Our target was the UTP18 small subunit processome component from Percomorphaceae, or possibly a single domain of it. The starting design was an 82-residue minibinder built from four strands and two helices, and the model could not settle on where it sat against the target. Nothing here was measured: both the structures and the effects on binding were computed.

The target sequence: QMKKCLHANSARPSEDKLTTVQFHPSAQVVMTAGMDRSISLFQLQVDGKTNPKIQSIHLERFPVHKARFSLDGETVIATSLRNKMFYLYDMMEGRVVPVHSVR

The starting binder: MEIYLVVVQVAGQIFLVAFKSSKSALKLLNKIKNEKLAEFISYENSSGQKYGDYSVDDERKKNDEELVEEVKEIIEEVLEEQ

Here is the predicted structure of the unmutated complex.
């Protein structure tokens, strides 16, 4: 296994750690997101040569703790332990919307 | 149809490989994991089974480019064998 990196992320695991890998609910798309402050969307090609990255979104000062597709698959909701606000990504328009958490 | 996904993170790059066969997906997972090539590797199928492991080999002296190329070669090998 890893030496002590579970606690410390040895080389740089905490800065690069993925925290989300999720299939899109209806399209052949997968989302990844993590502590590198990025959300990436990939087009899946089953048994294919490539899975091209469709989109990469960088969220300034926002290491992503959890990201999820909405149930209809039209938005991504991203949250961070380091920030009380959250982000919505509108997949149809390609727009990132910061949202204050009012509750 | 059930899809089996392996995600590999190495040198900051993310590789996704989707398979129709769990055997092929697990072969890729195990090759990358056993050789400790990746910072993170995960396996997931479309029916909700998941595995994720975070692995770092501090004793590895290969540079980032060499690691990336080695992972690519293994991915290609597994895809060709199915």
């Amino acid at each position: 296994q890893m030496k002590k990196c579970l606690h410390a992320n040895s080389a740089r695991p905490s800065e690069d750690k993925l925290t989300t890998v999720q299939f899109h609910p209806s399209a052949q798309v997968v989302m990844t997101a993590g502590m590198d402050r990025s959300i990436s969307l990939f087009q899946l090609q089953v048994d294919g040569k490539t899975n091209p990255k469709i989109q990469s979104i960088h969220l300034e000062r926002f290491p992503v703790h959890k990201a999820r597709f909405s149930l209809d698959g039209e938005t991504v909701i991203a949250t961070s332990l380091r920030n009380k606000m959250f982000y919505l990504y509108d997949m149809m328009e390609g727009r990132v919307v910061p949202v204050h958490s009012v509750r | 149809m059930e899809i089996y996904l392996v995600v590999v993170q190495v040198a900051g790059q993310i590789f996704l490989v989707a398979f129709k066969s769990s055997k092929s997906a697990l072969k890729l997972l195990n090759k990358i994991k056993n050789e400790k090539l990746a910072e993170f590797i995960s396996y997931e199928n479309s029916s909700g089974q998941k595995y994720g492991d975070y692995s770092v080999d501090d004793e590895r002296k290969k540079n980032d480019e060499e690691l990336v190329e080695e992972v690519k070669e293994i991915i290609e090998e597994v895809l060709e064998e199915q």

Each step mutated the best design so far, the current lead, and was compared with it.

## Step 1: D58A

What D58A produced was essentially unaltered predicted binding. It removed a negative charge from a binder loop, but the binder had no reliable placement before or after, so there were no contacts to interpret. We kept D58.

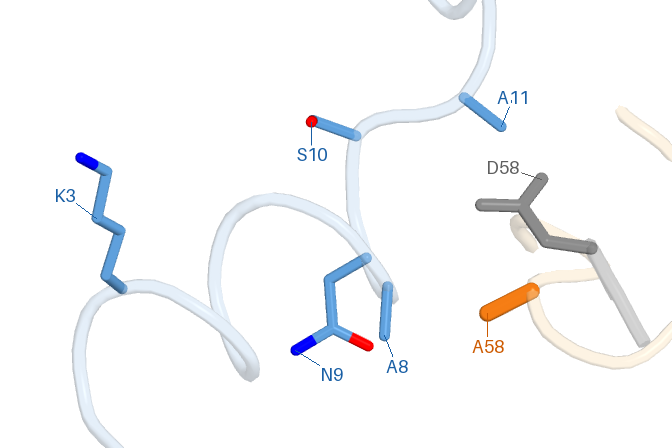
D58A near target A8, N9 and S10, with the old side chain in gray, the new one in orange and target residues in blue. Here and below, any dashes link polar atoms that lie close in one sampled model; the description keeps to bonds found in a majority of the models.

## Step 2: L5Q and I14V

The variant with L5Q and I14V was dropped, with weaker predicted binding. The first strand took on a polar side chain and the second a shorter hydrophobic one. The placement remained uncertain, and neither mutation could be blamed individually.

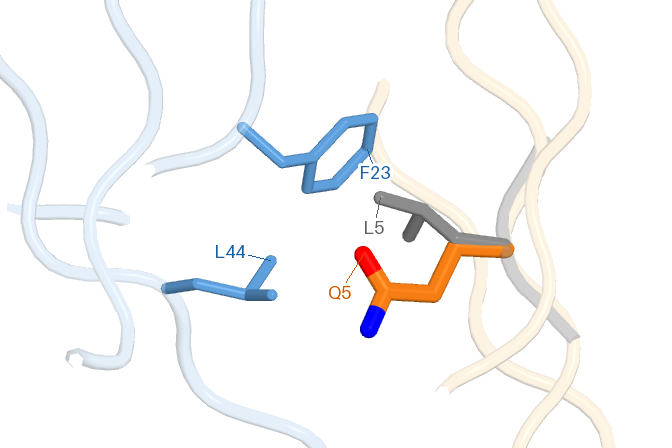
L5Q with target F23 and L44, the old binder overlaid on the new pose.

## Step 3: I14Y

Per the model, binding after I14Y moved neither up nor down. A large aromatic ring on the second strand still gave the binder no definite place to sit, so the starting design remained the current lead.

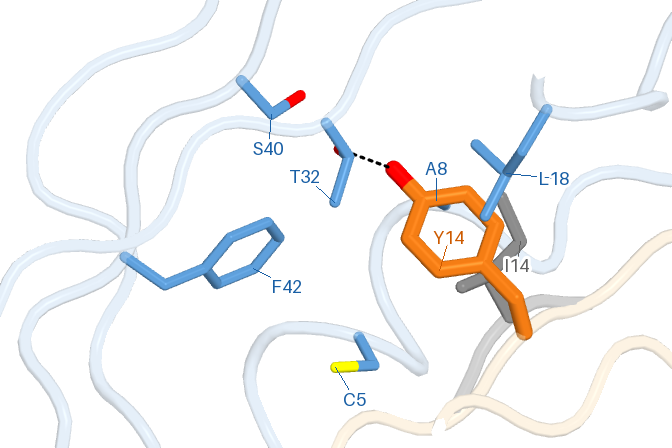
I14Y with target residues including L18, T32 and F42.

## Step 4: L16P

With L16P, the binder was predicted to bind more tightly, and a credible pose emerged. The proline, on the second strand, rested against target V30 and F42, and its backbone hydrogen-bonded to target N51. Proline often disrupts strands, but here its compact, rigid ring may have suited the hydrophobic patch while holding the backbone in a useful shape. This became the current lead.

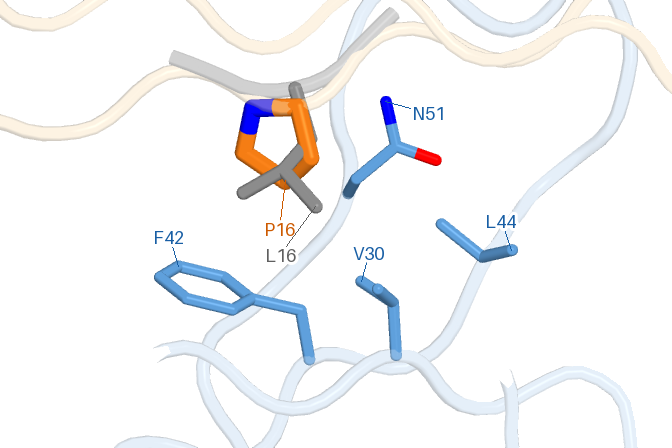
L16P with target V30, F42, L44 and N51.

## Step 5: L5A

What L5A produced was tighter predicted binding, and we carried it forward. On the first strand, leucine had touched target F23 and V30, whereas alanine reached only F23. The gains came on the third strand, where binder F40 and S42 now met target V21, and binder E44 hydrogen-bonded to the backbone of target F23. Trimming the side chain probably let the sheet settle closer, which the glutamine tried earlier was unlikely to allow.

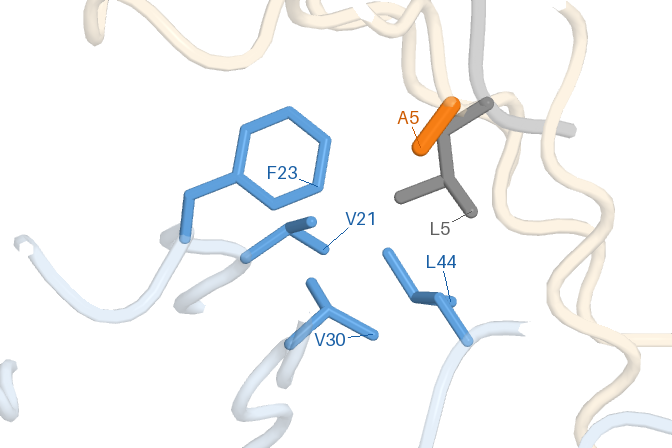
L5A with target V21, F23, V30 and L44.

## Step 6: N34D

The N34D variant brought no predicted gain or loss. This position in the binder's first helix had no lasting contact with the target as either an amide or an acid, so we left it as it was.

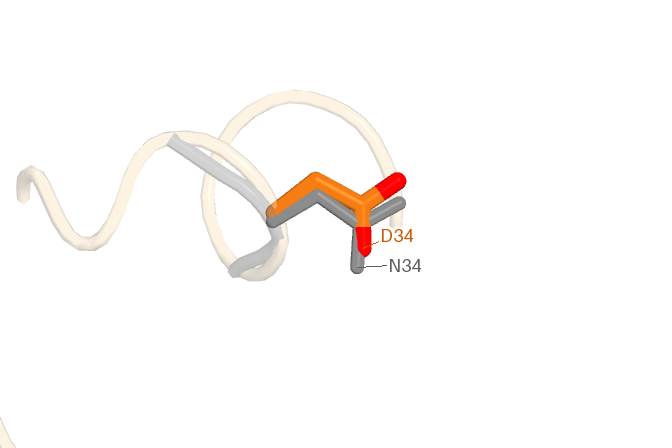
N34D, with no target residue close enough to draw.

## Step 7: E44T

Per the model, binding after E44T moved upward, giving a new lead. The glutamate, on the third strand, had lain against target Q22 and F23 and hydrogen-bonded to the F23 backbone. Threonine kept only the packing against F23, so the contacts alone did not explain the gain. Perhaps a short, uncharged residue that favors strands was more comfortable beside an aromatic ring.

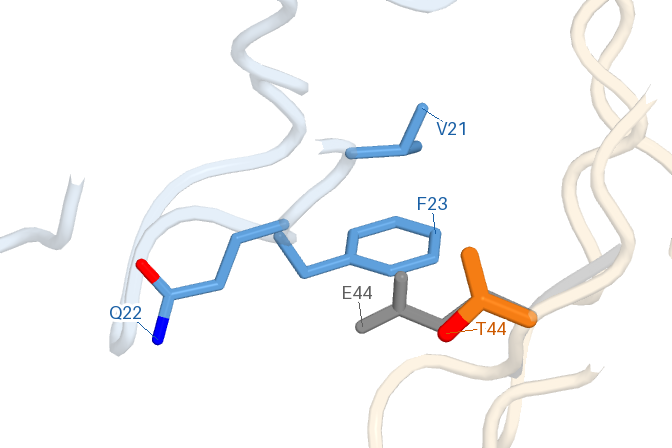
E44T with target V21, Q22 and F23.

## Step 8: E39D and S55Y

With E39D and S55Y together, the binder was predicted to hold the target more tightly, and both were kept. On the third strand, E39 had leaned on target P13, which the shorter aspartate only grazed. On the fourth, S55 had made no persistent contact, but tyrosine reached target K17 and hydrogen-bonded to the backbone of target L18.

Elsewhere, binder P16 picked up target L44, and binder K50 bonded to the backbone of target V21. The tyrosine's reach offered a plausible explanation, but neither mutation was tested alone, so the credit belonged to the pair.

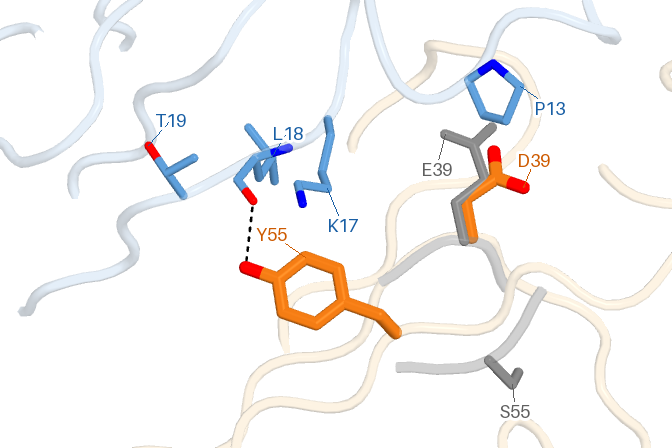
S55Y and E39D with target P13, K17, L18 and T19.

## Step 9: N63S

What N63S produced was no real change in computed binding. Neither small polar residue engaged the target from this binder loop, and the current lead stood.

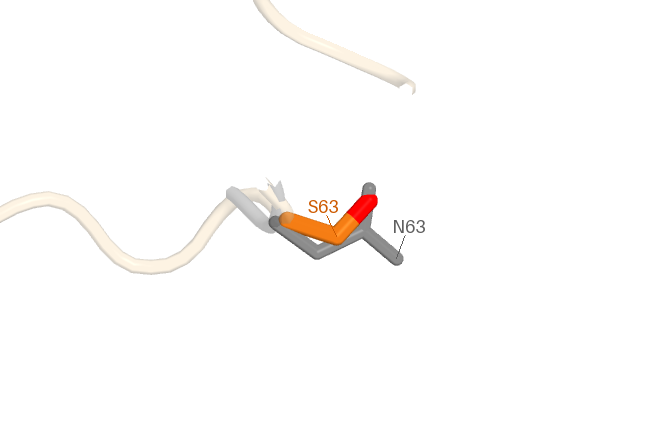
N63S, with no target residue within drawing range.

## Step 10: F40V

The F40V variant was discarded, as it was predicted to bind worse. From the third strand, phenylalanine had covered target L18 and V21, while valine touched target K17 instead, and the pose shifted. Binder P16 lost target L44, and binder K50 and Y55 lost their hydrogen bonds to the target backbone. The large ring had probably anchored the binder across two hydrophobic residues that valine was too short to span.

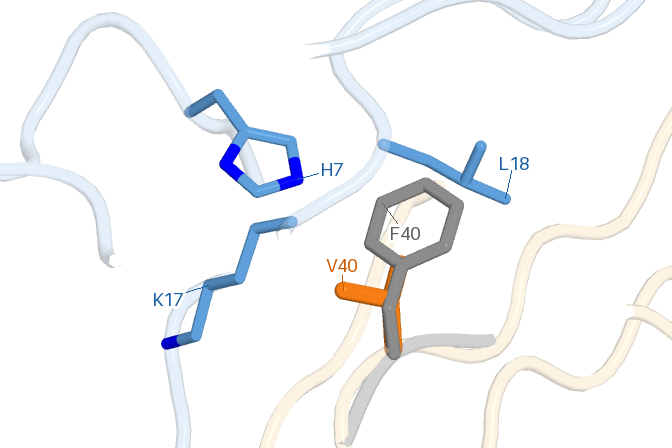
F40V with target H7, K17 and L18.

## Step 11: I3Y

Per the model, binding after I3Y moved downward. In a loop near the binder's N-terminus, isoleucine had nestled against target F23, Q28 and V46. Tyrosine kept all three and added target L44, yet binder Q9 and K50 lost their hydrogen bonds to the backbone of target L18 and V21, respectively. The extra bulk may have pried the interface apart farther along. We retained I3.

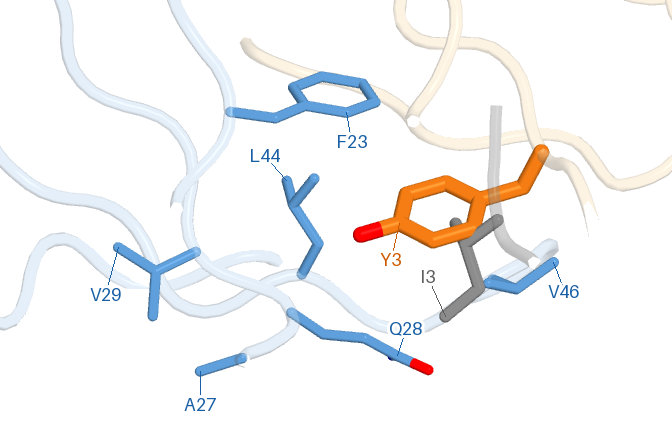
I3Y with target residues including F23, Q28, L44 and V46.

## Step 12: P16L

With P16L, which restored the original leucine, predicted binding became far weaker. Leucine preserved proline's packing on target F42 and L44 and its backbone bond to target N51, and even added packing against target V30 and N51. But the pose shifted, and binder I14 came away from target F42. Together with step 4, this suggested that proline's shape and rigidity mattered more than how much surface the side chain touched. The proline stayed.

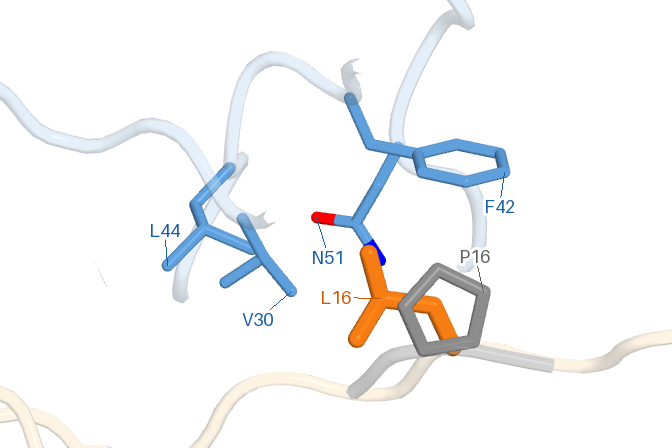
P16L with target V30, F42, L44 and N51.

## Step 13: I41L

What I41L produced was about the same predicted binding, so I41 remained. It lay between binder F40 and S42, both of which touched the target, yet neither isomer made a stable contact here. Side chains alternate sides along a strand, so this one presumably faced away.

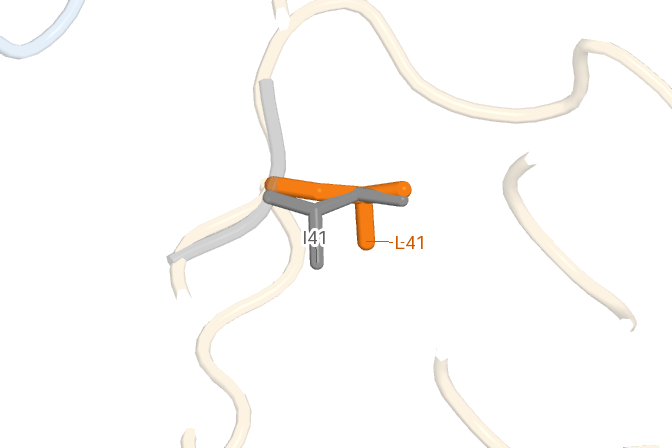
I41L, with no target residue near enough to show.

## Step 14: D64P

The D64P variant was neither a gain nor a loss by prediction, and we did not adopt it. Neither residue engaged the target from this spot in the second helix. Binder Q9 did lose its hydrogen bond to target L18, which hinted that this bond was not decisive by itself.

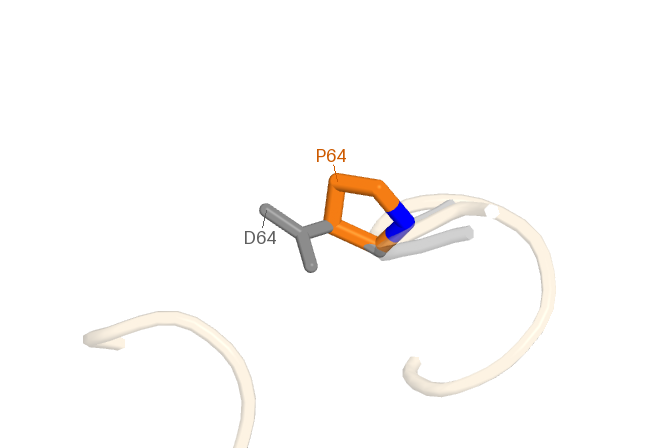
D64P, with no target residue drawn nearby.

## Step 15: Q9W

Per the model, binding after Q9W went down, so Q9 was retained. From the first strand, glutamine had hydrogen-bonded to the backbone of target D16 and L18 while packing against L18. Tryptophan lay against both residues but bonded to neither, and binder I14 lost its contact with target L18. This stretch of exposed backbone seemed to prefer a slender polar partner to a bulky ring.

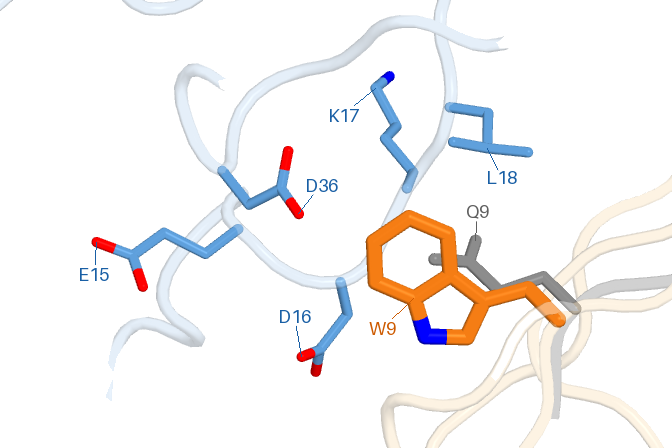
Q9W with target residues including D16, K17 and L18.

## Step 16: E76D

With E76D, the modelled binder appeared to bind just as tightly. Glutamate in the second helix had formed a salt bridge with target K49. The shorter aspartate hardly reached that lysine, and the pose moved. The bridge apparently contributed little, as is common for exposed charge pairs. We kept E76.

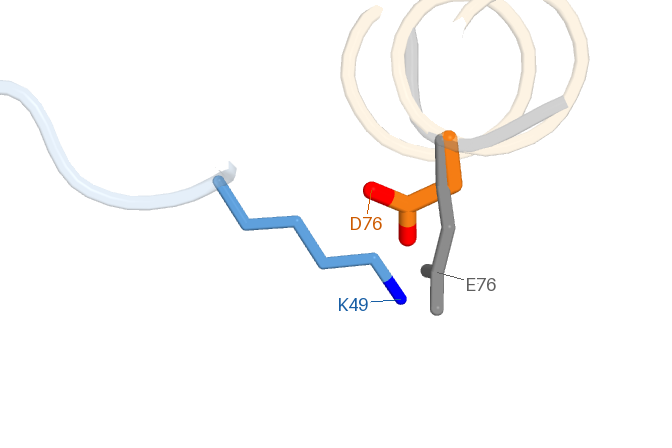
E76D with target K49.

## Step 17: K20S

What K20S produced was much the same predicted binding. In this binder loop, lysine had rested on target V46, with its backbone bonded to target D47. Serine kept that bond and added another to D47, but gave up V46, while binder P16 lost target L44. The gains and losses may have cancelled, and the current lead was unchanged.

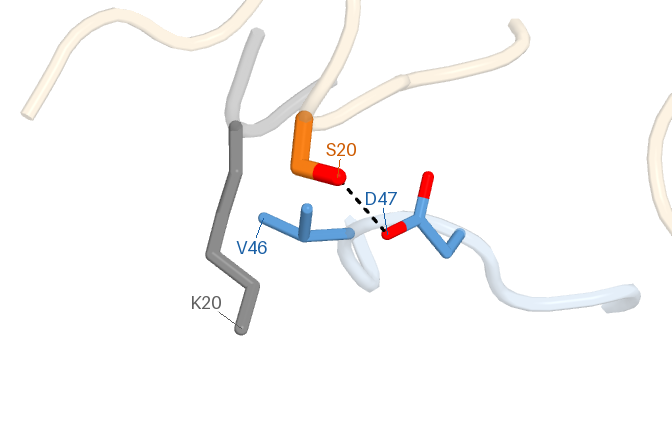
K20S with target V46 and D47.

## What this target wanted

The best design overall came from step 8 and carried L5A, L16P, E39D, E44T and S55Y. It had a confidently modelled interface and was predicted to bind far better than the start.

Its sequence: MEIYAVVVQVAGQIFPVAFKSSKSALKLLNKIKNEKLADFISYTNSSGQKYGDYYVDDERKKNDEELVEEVKEIIEEVLEEQ

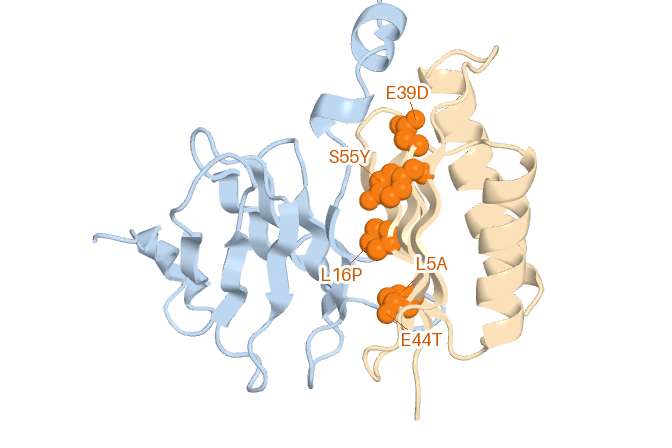
The final complex, with the target in pale blue, the binder in pale orange and side chains that differ from the start as orange spheres.

The predictions favored a binder sheet fitted closely over the target's hydrophobic L18, V21, F23, F42 and L44. On the binder, the clearest preference was for proline at 16, against target F42 and L44. A large hydrophobic ring was favored at 40, spanning target L18 and V21. Around target F23, modest side chains fared better: isoleucine at 3, alanine at 5 and threonine at 44.

Around that core, the predictions favored polar groups that could reach the target's backbone, notably binder Q9 and, with support only in combination with D39, binder Y55. Binder K50 also bonded to the backbone of target V21, and binder A18 paired backbone to backbone with target D47, though neither was mutated. The salt bridge from binder E76 appeared dispensable, and single mutations away from the interface made little difference.

The choices to avoid, by these predictions, were bulky rings at binder positions 3 and 9, leucine at 5 or 16, and shrinking F40 to valine. Touching more of the target at one position was a poor guide, and the model generally favored side chains that let the rest of the sheet stay seated.